# Recognition of a sheet and its flanking helices in a DUF4304 protein

The surface covered in this study was a β-sheet face, with its adjoining loops, helices and C-terminal tail, on a DUF4304 domain-containing protein from Bacteroidota. Its partner was an 81-residue minibinder.

Target sequence: MDQKFLKYLYDSFTKLVEKYGFIKSTELNEEGVYSIEYSSDTFVIKLEKYRREFYVALYKTGYPDKGVNLFNLLSYLNQTSSDVPESNYFKEEKDLDECYKKQFNYISDTIYQNFDAINDFFKSGNHELKMVDIRKFMLSKYPELFKRT

Starting binder sequence: MKLSSDSLDAARFFLRRLKKRFGGDDDEVTLVLSRASDDKDSFSIRVRIGDTPIDPEDVMEVMFDFFNPSQLKRLFEFLRR

Predicted structure:
Amino acid sequence: MDQKFLKYLYDSFTKLVEKYGFIKSTELNEEGVYSIEYSSDTFVIKLEKYRREFYVALYKTGYPDKGVNLFNLLSYLNQTSSDVPESNYFKEEKDLDECYKKQFNYISDTIYQNFDAINDFFKSGNHELKMVDIRKFMLSKYPELFKRT
Amino acid sequence: MKLSSDSLDAARFFLRRLKKRFGGDDDEVTLVLSRASDDKDSFSIRVRIGDTPIDPEDVMEVMFDFFNPSQLKRLFEFLRR
Repeated sequence: MDQKFLKYLYDSFTKLVEKYGFIKSTELNEEGVYSIEYSSDTFVIKLEKYRREFYVALYKTGYPDKGVNLFNLLSYLNQTSSDVPESNYFKEEKDLDECYKKQFNYISDTIYQNFDAINDFFKSGNHELKMVDIRKFMLSKYPELFKRT
Repeated sequence: MKLSSDSLDAARFFLRRLKKRFGGDDDEVTLVLSRASDDKDSFSIRVRIGDTPIDPEDVMEVMFDFFNPSQLKRLFEFLRR
């Protein structure tokens, strides 16, 4: 993995490390996917780079197979607001390194700005039931995508 | 409709996550998209590892774990073709 790319990534996440005590806990390259995790006492941020995009999931610490995409969670948490953070992978940026840097920074800024709401969600004792609620919310918002027969 | 590389990449990543979560070393992952006939435009997605169907709830968890709404829309653009 390019050392310059990794430095940009680490720099983008410095504020989460310094303010909220996240630590880098896992880093892998596997079959065209680069993945990295930043862990706190409450939740883990999992980033996976595949081709042009980062896929970002959050999960409760200790429950690595039970997660939710960052922007799905934020849509759920902000469902009564017009100011819901939306995903952006900067498709128009032709320089791939700059595209990645914009994605890192946007993901880190989004988590930083919404940390209290995200942290409170994962601190609750009923997070698995709330995951069911998020899925129901997403089904109601995108009914054609999730209809089952 | 013209497939974009972004739609294909989303589908490839989805298949990779399904295989990693549910597949063995040599198992094939098959996606079957089913559409209601004359009813409203509704879809169901069924996943098989080899000949074994995967619980739809487990498939939905993979979608929510790894895909935002924009990525899901691109995945379904690929699947609906």

All structures were predicted, and every verdict on binding came from scoring their interfaces, not from measurement. In each round a script mutated the incumbent, the best design so far, which was replaced only when outperformed. Mutated residues belong to the binder, and the residues they touched belong to the target.

## The central helices and nearby loops

Round 1 combined F64M and F66Y. Phe64 lay against Arg135, Met138 and Phe146 and shared a backbone hydrogen bond with Asn69, while Phe66 only grazed the sheet. Computed binding hardly moved. Met64 kept Arg135 and Phe146 and bonded to Asn72 instead, and Tyr66 reached Ala57 and Gly67. These gains may have offset the binder's lost bonds to target Glu30.

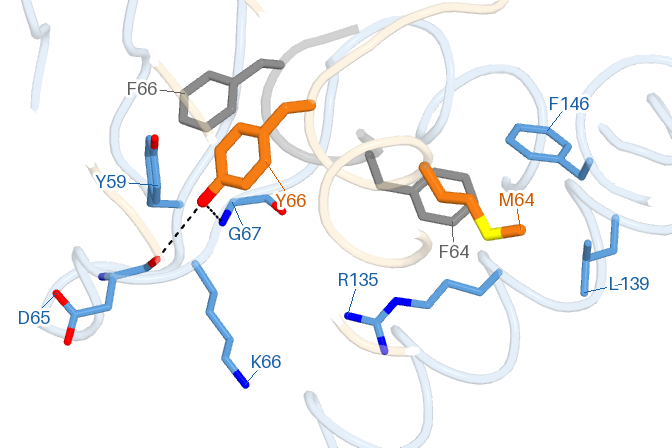
F64M and F66Y are shown near target Gly67, Arg135 and Phe146, with old side chains gray, new ones orange and target residues blue. Only one of the repeated predictions is pictured each time, with dashes for its possible hydrogen bonds; the text counts only contacts that most of the models share.

Round 2 introduced R16Y and D65A. Arg16 had touched Val33 and hydrogen-bonded to the Glu30 backbone, and binder Asp65 had rested on Gly67. The variant was superior by the score and became the incumbent. Tyr16 kept Val33 and bonded to Glu30, while Ala65 added a backbone hydrogen bond with Asn69. Removing a carboxylate may have eased the approach of the backbones, although neither mutation was tested alone.

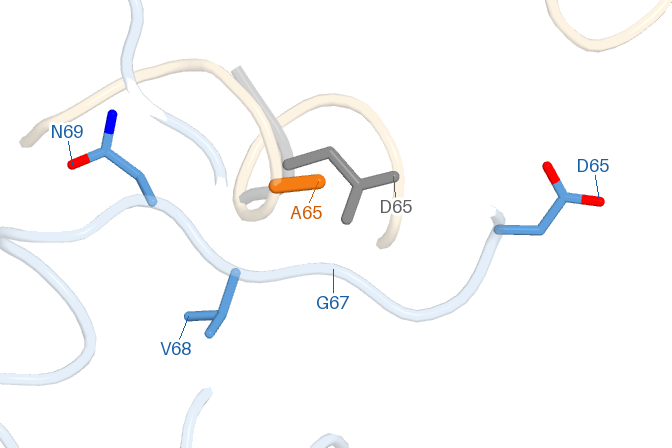
Binder mutation D65A appears beside target Gly67, Val68 and Asn69.

Round 3 tested R21F, D41S and E57R. Arg21 formed a salt bridge with target Asp65, as Glu57 did with Arg135; Asp41 had no lasting partner. Computed binding went down. Ser41 reached Glu144, but both bridges vanished and Arg57 sat near the like-charged Arg135, suggesting a cost in charge pairing.

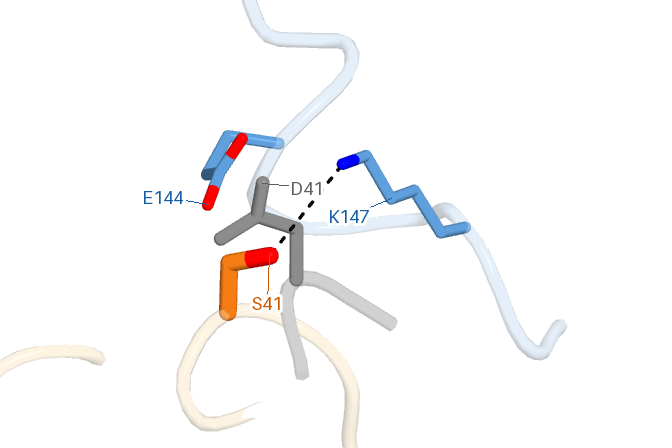
D41S is drawn with target Glu144 and Lys147.

In round 4, S42Q, F43S and E57W replaced a serine lying on Lys147, a phenylalanine skimming the tail and the glutamate paired with Arg135. The design was level with the incumbent in silico. Gln42 and Ser43 merely brushed Phe146, while Trp57 lay against Arg135, perhaps compensating for the salt bridge.

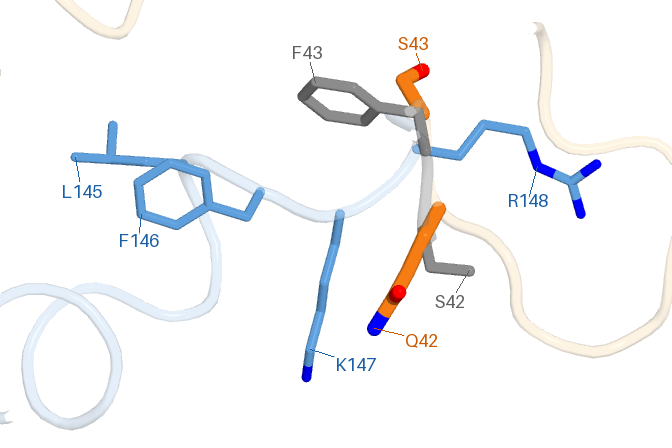
F43S and S42Q appear alongside target Leu145, Phe146, Lys147 and Arg148.

## The sheet face and its margins

Round 5 paired F13I with D41H. Phe13 covered Val33, Glu48, Tyr50 and Tyr55, whereas Asp41 made no stable contact. The pair underperformed in silico. Ile13 no longer reached Glu48, and His41 found no partner, so the shorter, branched side chain at 13 was the likelier cause.

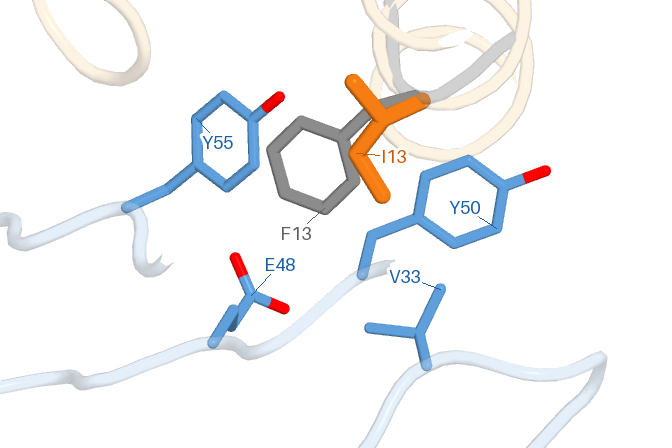
F13I is shown among target Val33, Glu48, Tyr50 and Tyr55.

Round 6 made the single mutation F67L, at a loop residue that leaned on Tyr55 and bonded through its backbone to Asn72. Computed binding went up, and the mutation was kept. Leu67 preserved both interactions. Elsewhere, binder Arg21 gained a hydrogen bond to the target Asp65 backbone, and binder Asn68 lost one to Ser87. Leucine may have fitted more comfortably, but the contacts offered no clear explanation.

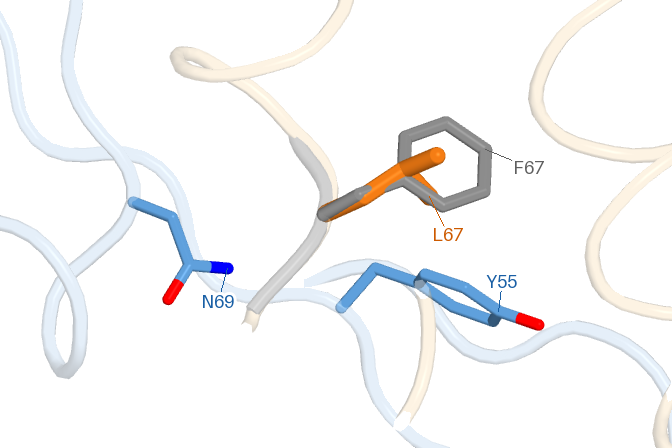
F67L is drawn beside target Tyr55 and Asn69.

Round 7 brought E57D, F64I and F66H. Glu57 paired with Arg135, Phe64 nestled against Arg135, Met138 and Leu139, and Phe66 met Ala57 and Asn69. The score was essentially unchanged. Asp57 formed a bridge with Arg148 instead, His66 made only glancing contacts, and Ile64 lost Leu139 but kept its backbone bonds to Asn69 and Asn72. As in round 1, position 64 seemed not to need a ring.

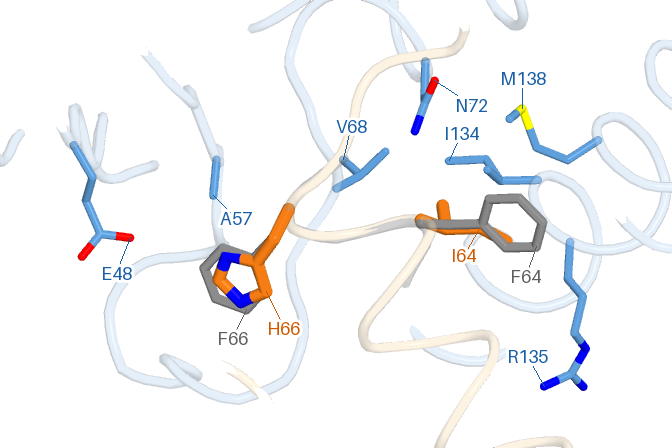
F64I and F66H appear with target Ala57, Asn72, Arg135 and Met138.

In round 8, R12E reversed the charge of a residue lying on Tyr50, close to the positive Arg51. Computed binding held steady. Glu12 stayed on Tyr50 and hydrogen-bonded to it, while binder Asp9 slipped off that ring. The apparent repulsion had probably cost little.

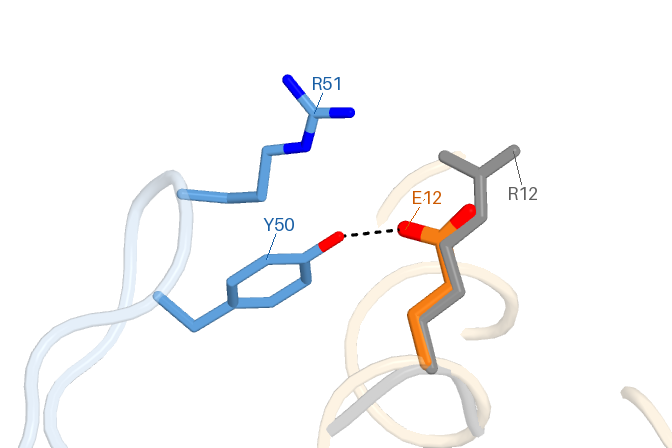
R12E is shown next to target Tyr50 and Arg51.

## The target's C-terminal helices and tail

Round 9 applied M60N to a methionine resting on Arg135 and Leu139. The variant roughly tied with the incumbent by the score. Asn60 scarcely reached Arg135, so that packing appeared dispensable, although a new bridge from binder Asp39 to Lys147 could have compensated.

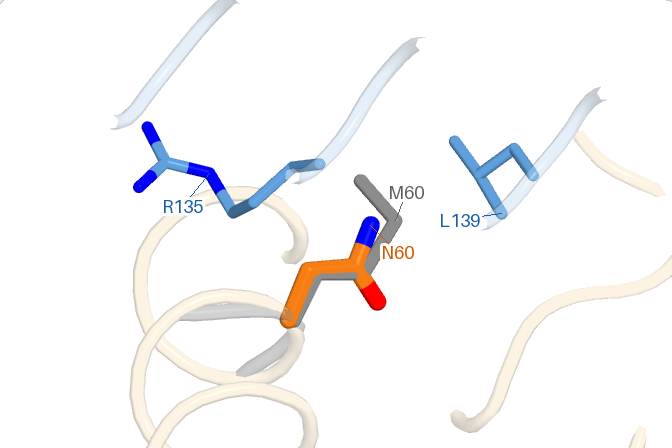
M60N is drawn with target Arg135 and Leu139.

Round 10 repeated M60N and added D41T, where Asp41 now shared a backbone hydrogen bond with Arg148. Again, computed binding stayed about level. Asn60 remained loosely engaged, and Thr41 kept the bond, as suited an interaction made by main-chain atoms.

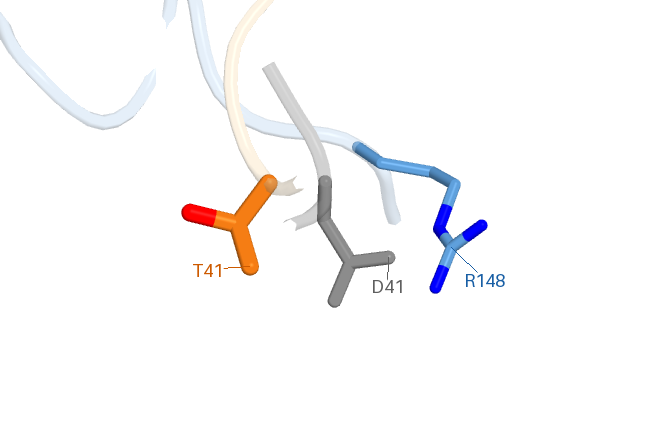
D41T appears beside target Arg148.

Round 11 altered the binder's third helix with L72F, F76Y and R80E. Leu72 grazed Met138 and Leu145, Phe76 met Leu145 and Phe146, and Arg80 bonded to the backbone of Glu144, Leu145 and Lys147. The result was comparable in silico. Phe72 settled among Met138, Tyr142, Leu145 and Phe146, Tyr76 kept its partners, and Glu80 lost contact. Added packing plausibly balanced the missing hydrogen bonds.

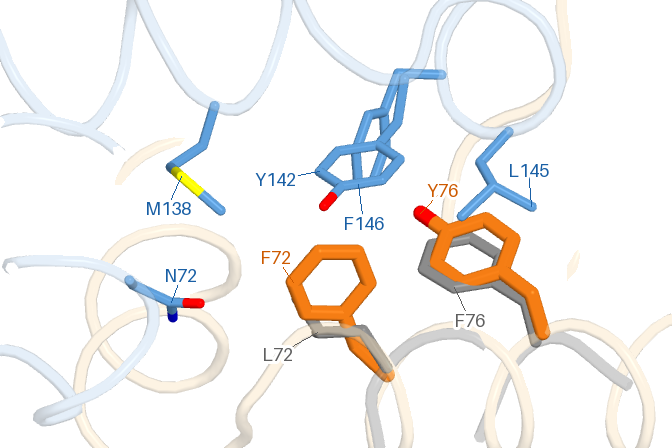
L72F and F76Y are shown with target Met138, Tyr142, Leu145 and Phe146.

Round 12 tried K73R, at a lysine lying along Leu145. Little changed by the score. Arg73 retained that contact and added a salt bridge with Glu144, perhaps worth little because water competes for surface charges.

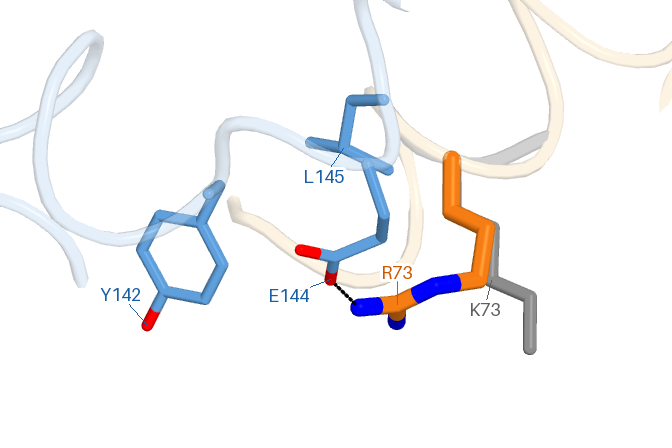
K73R is drawn near target Tyr142, Glu144 and Leu145.

Round 13 combined A10V, K19R and S42R. Ala10 had faint contact with Tyr55, as Ser42 did with Phe146, and Lys19 had no regular partner. This design outperformed the incumbent in silico and replaced it. Arg42 lay across Leu139 and Phe146, while Val10 remained marginal and Arg19 unengaged. Arginine's long aliphatic stem suited that nonpolar patch and was a plausible source of the gain, though it was not isolated.

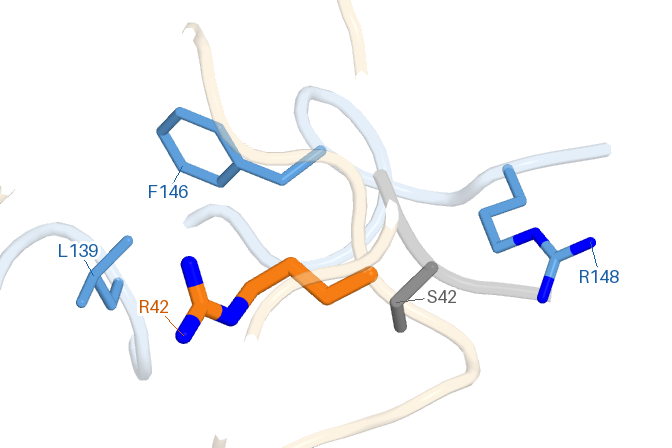
S42R appears with target Leu139, Phe146 and Arg148.

Round 14 introduced F43W, R46D and M63L. Phe43 shared a backbone bond with Phe146 and touched Lys147 and Arg148; Arg46 was unengaged, and Met63 just reached Phe146. Computed binding was much the same. Trp43 kept the backbone bond and lay against Phe146 and Arg148, while Asp46 and Leu63 stood clear. The pairing with the tail apparently accommodated a larger ring.

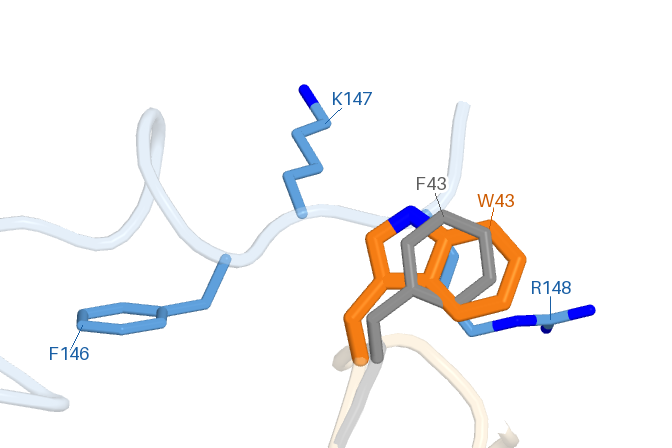
F43W is shown against target Phe146, Lys147 and Arg148.

## The polar rim and the central contacts

Round 15 tested K20Y, F43Y and N68L. Lys20 formed a salt bridge with Glu30, Phe43 held the tail, and Asn68 sat against Phe71 and Ser87. The variant was far inferior by the score. Tyr20 lost the bridge, Leu68 exchanged Ser87 for Asn69, and Tyr43 preserved its contacts. Hydrogen bonds from binder Tyr16 to Glu30 and binder Asp6 to Tyr89 also disappeared. Lost polar complementarity was a likely cause, but the Lys20 bridge alone seemed insufficient, since round 1 had lost it without a net penalty.

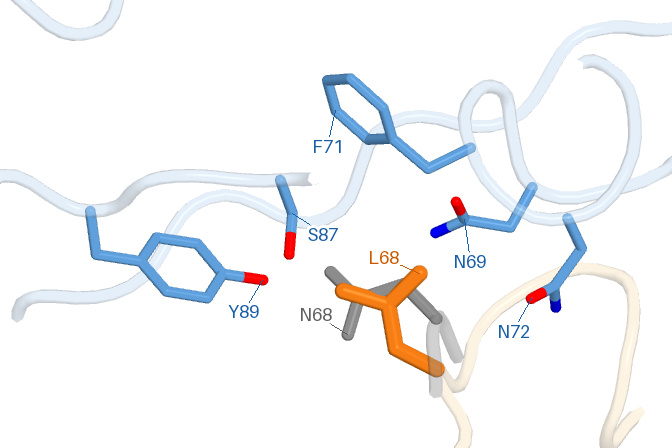
N68L is drawn among target Asn69, Phe71, Ser87 and Tyr89.

Round 16 joined M60N with F66H. Met60 by now only skimmed Arg135 and Leu139, while Phe66 touched Lys46 and Ala57 and bonded through its backbone to Asn69. The pair performed like the incumbent in silico. Asn60 stayed peripheral, and His66 kept only the backbone bond, suggesting that the ring's packing contributed little.

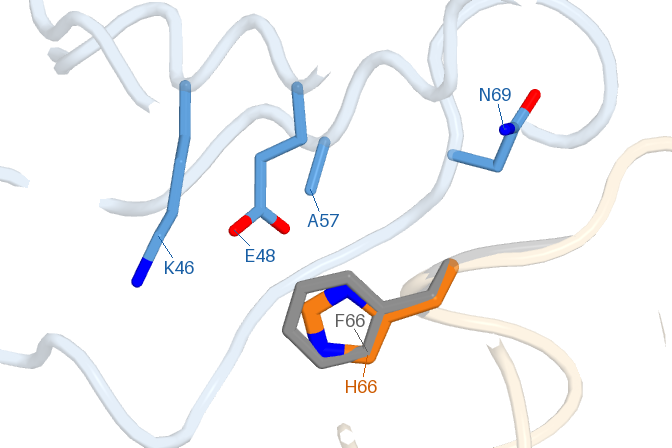
F66H appears near target Lys46, Glu48, Ala57 and Asn69.

In round 17, F13M, M60S and R80K changed the ring covering the sheet, the methionine near Arg135 and the arginine bonded to the Leu145 and Lys147 backbone. Computed binding showed no real shift. Ser60 remained marginal, and Lys80 kept the Lys147 bond. Unlike isoleucine, Met13 retained all of phenylalanine's partners, including Glu48, so reach may have mattered more than aromaticity.

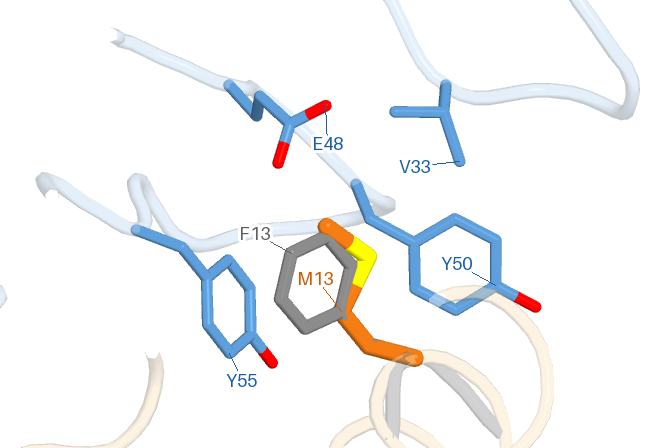
F13M is shown with target Val33, Glu48, Tyr50 and Tyr55.

Round 18 made R42A, E61F and F76I. Arg42 covered Leu139 and Phe146, Glu61 paired with Lys66 near the like-charged Glu128, and Phe76 touched Phe146. The combination underperformed in silico. Ala42 gave up most of its contact, Phe61 lost the salt bridge while only brushing Met131 and Arg135, and Ile76 shifted to Leu145. Uncovering Phe146, losing the bridge, or both could have been responsible.

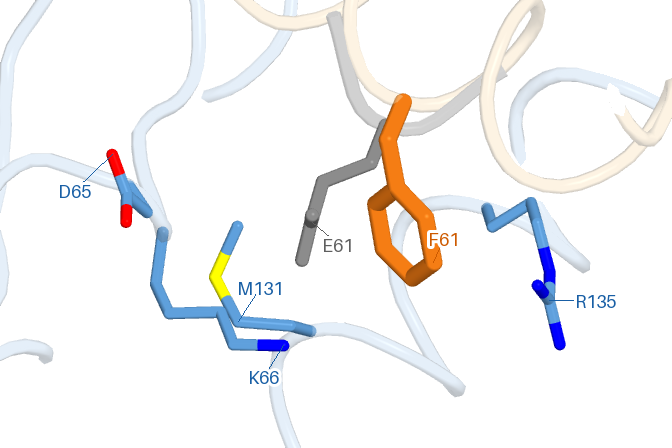
E61F is drawn with target Asp65, Lys66, Met131 and Arg135.

Round 19 examined F66H alone, replacing the ring that met Lys46 and Ala57. By the score, it was about equal to the incumbent. His66 shed that packing but kept the backbone bond to Asn69, supporting the inference that this position tolerated different rings.

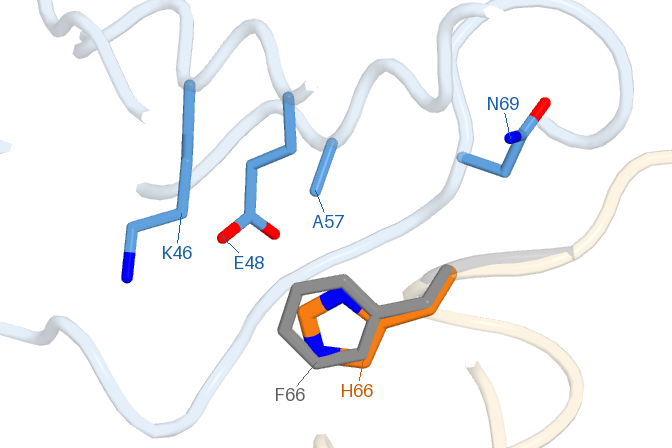
F66H is shown among target Lys46, Glu48, Ala57 and Asn69.

## The interface as a whole

The best design was the incumbent from round 13, which carried R16Y, D65A, F67L, A10V, K19R and S42R. It was far superior to the start by the score, and its interface was predicted with confidence.

Final binder sequence: MKLSSDSLDVARFFLYRLRKRFGGDDDEVTLVLSRASDDKDRFSIRVRIGDTPIDPEDVMEVMFAFLNPSQLKRLFEFLRR

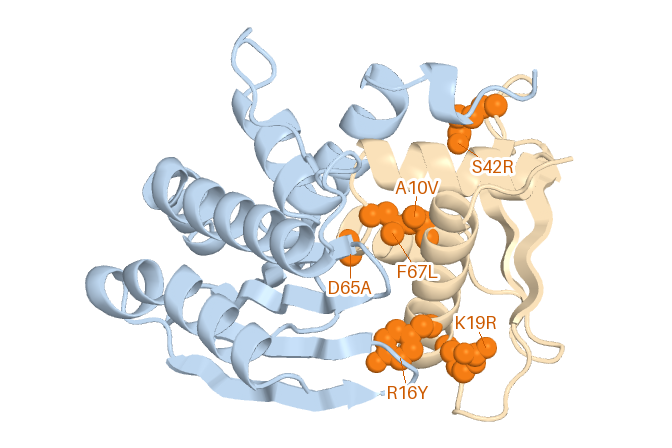
The final complex is shown with the target pale blue, the binder pale orange and the side chains that differ from the start as orange spheres.

On the target's sheet, the predictions favored a long nonpolar side chain at binder position 13, either phenylalanine or methionine, and leucine over phenylalanine at 67, against Tyr55. Tyrosine at 16 and alanine at 65 were favored as a pair. Binder residues 64 to 67 supplied backbone bonds to Asn69 and Asn72, with a hydrophobic residue at 64 facing the target's C-terminal helices. Near the tail, the favored arrangement covered target Phe146 with binder Arg42 and Phe76 and paired backbones through positions 41 and 43.

The predictions disfavored combinations that put aromatic or nonpolar residues in place of binder Lys20, Arg21, Glu61 or Asn68, set a positive charge at 57 opposite Arg135, or shortened position 13, although individual blame remained uncertain. Positions 12, 60, 66 and 73 tolerated the substitutions tried, and an extra hydrogen bond or salt bridge was no guarantee that computed binding would rise.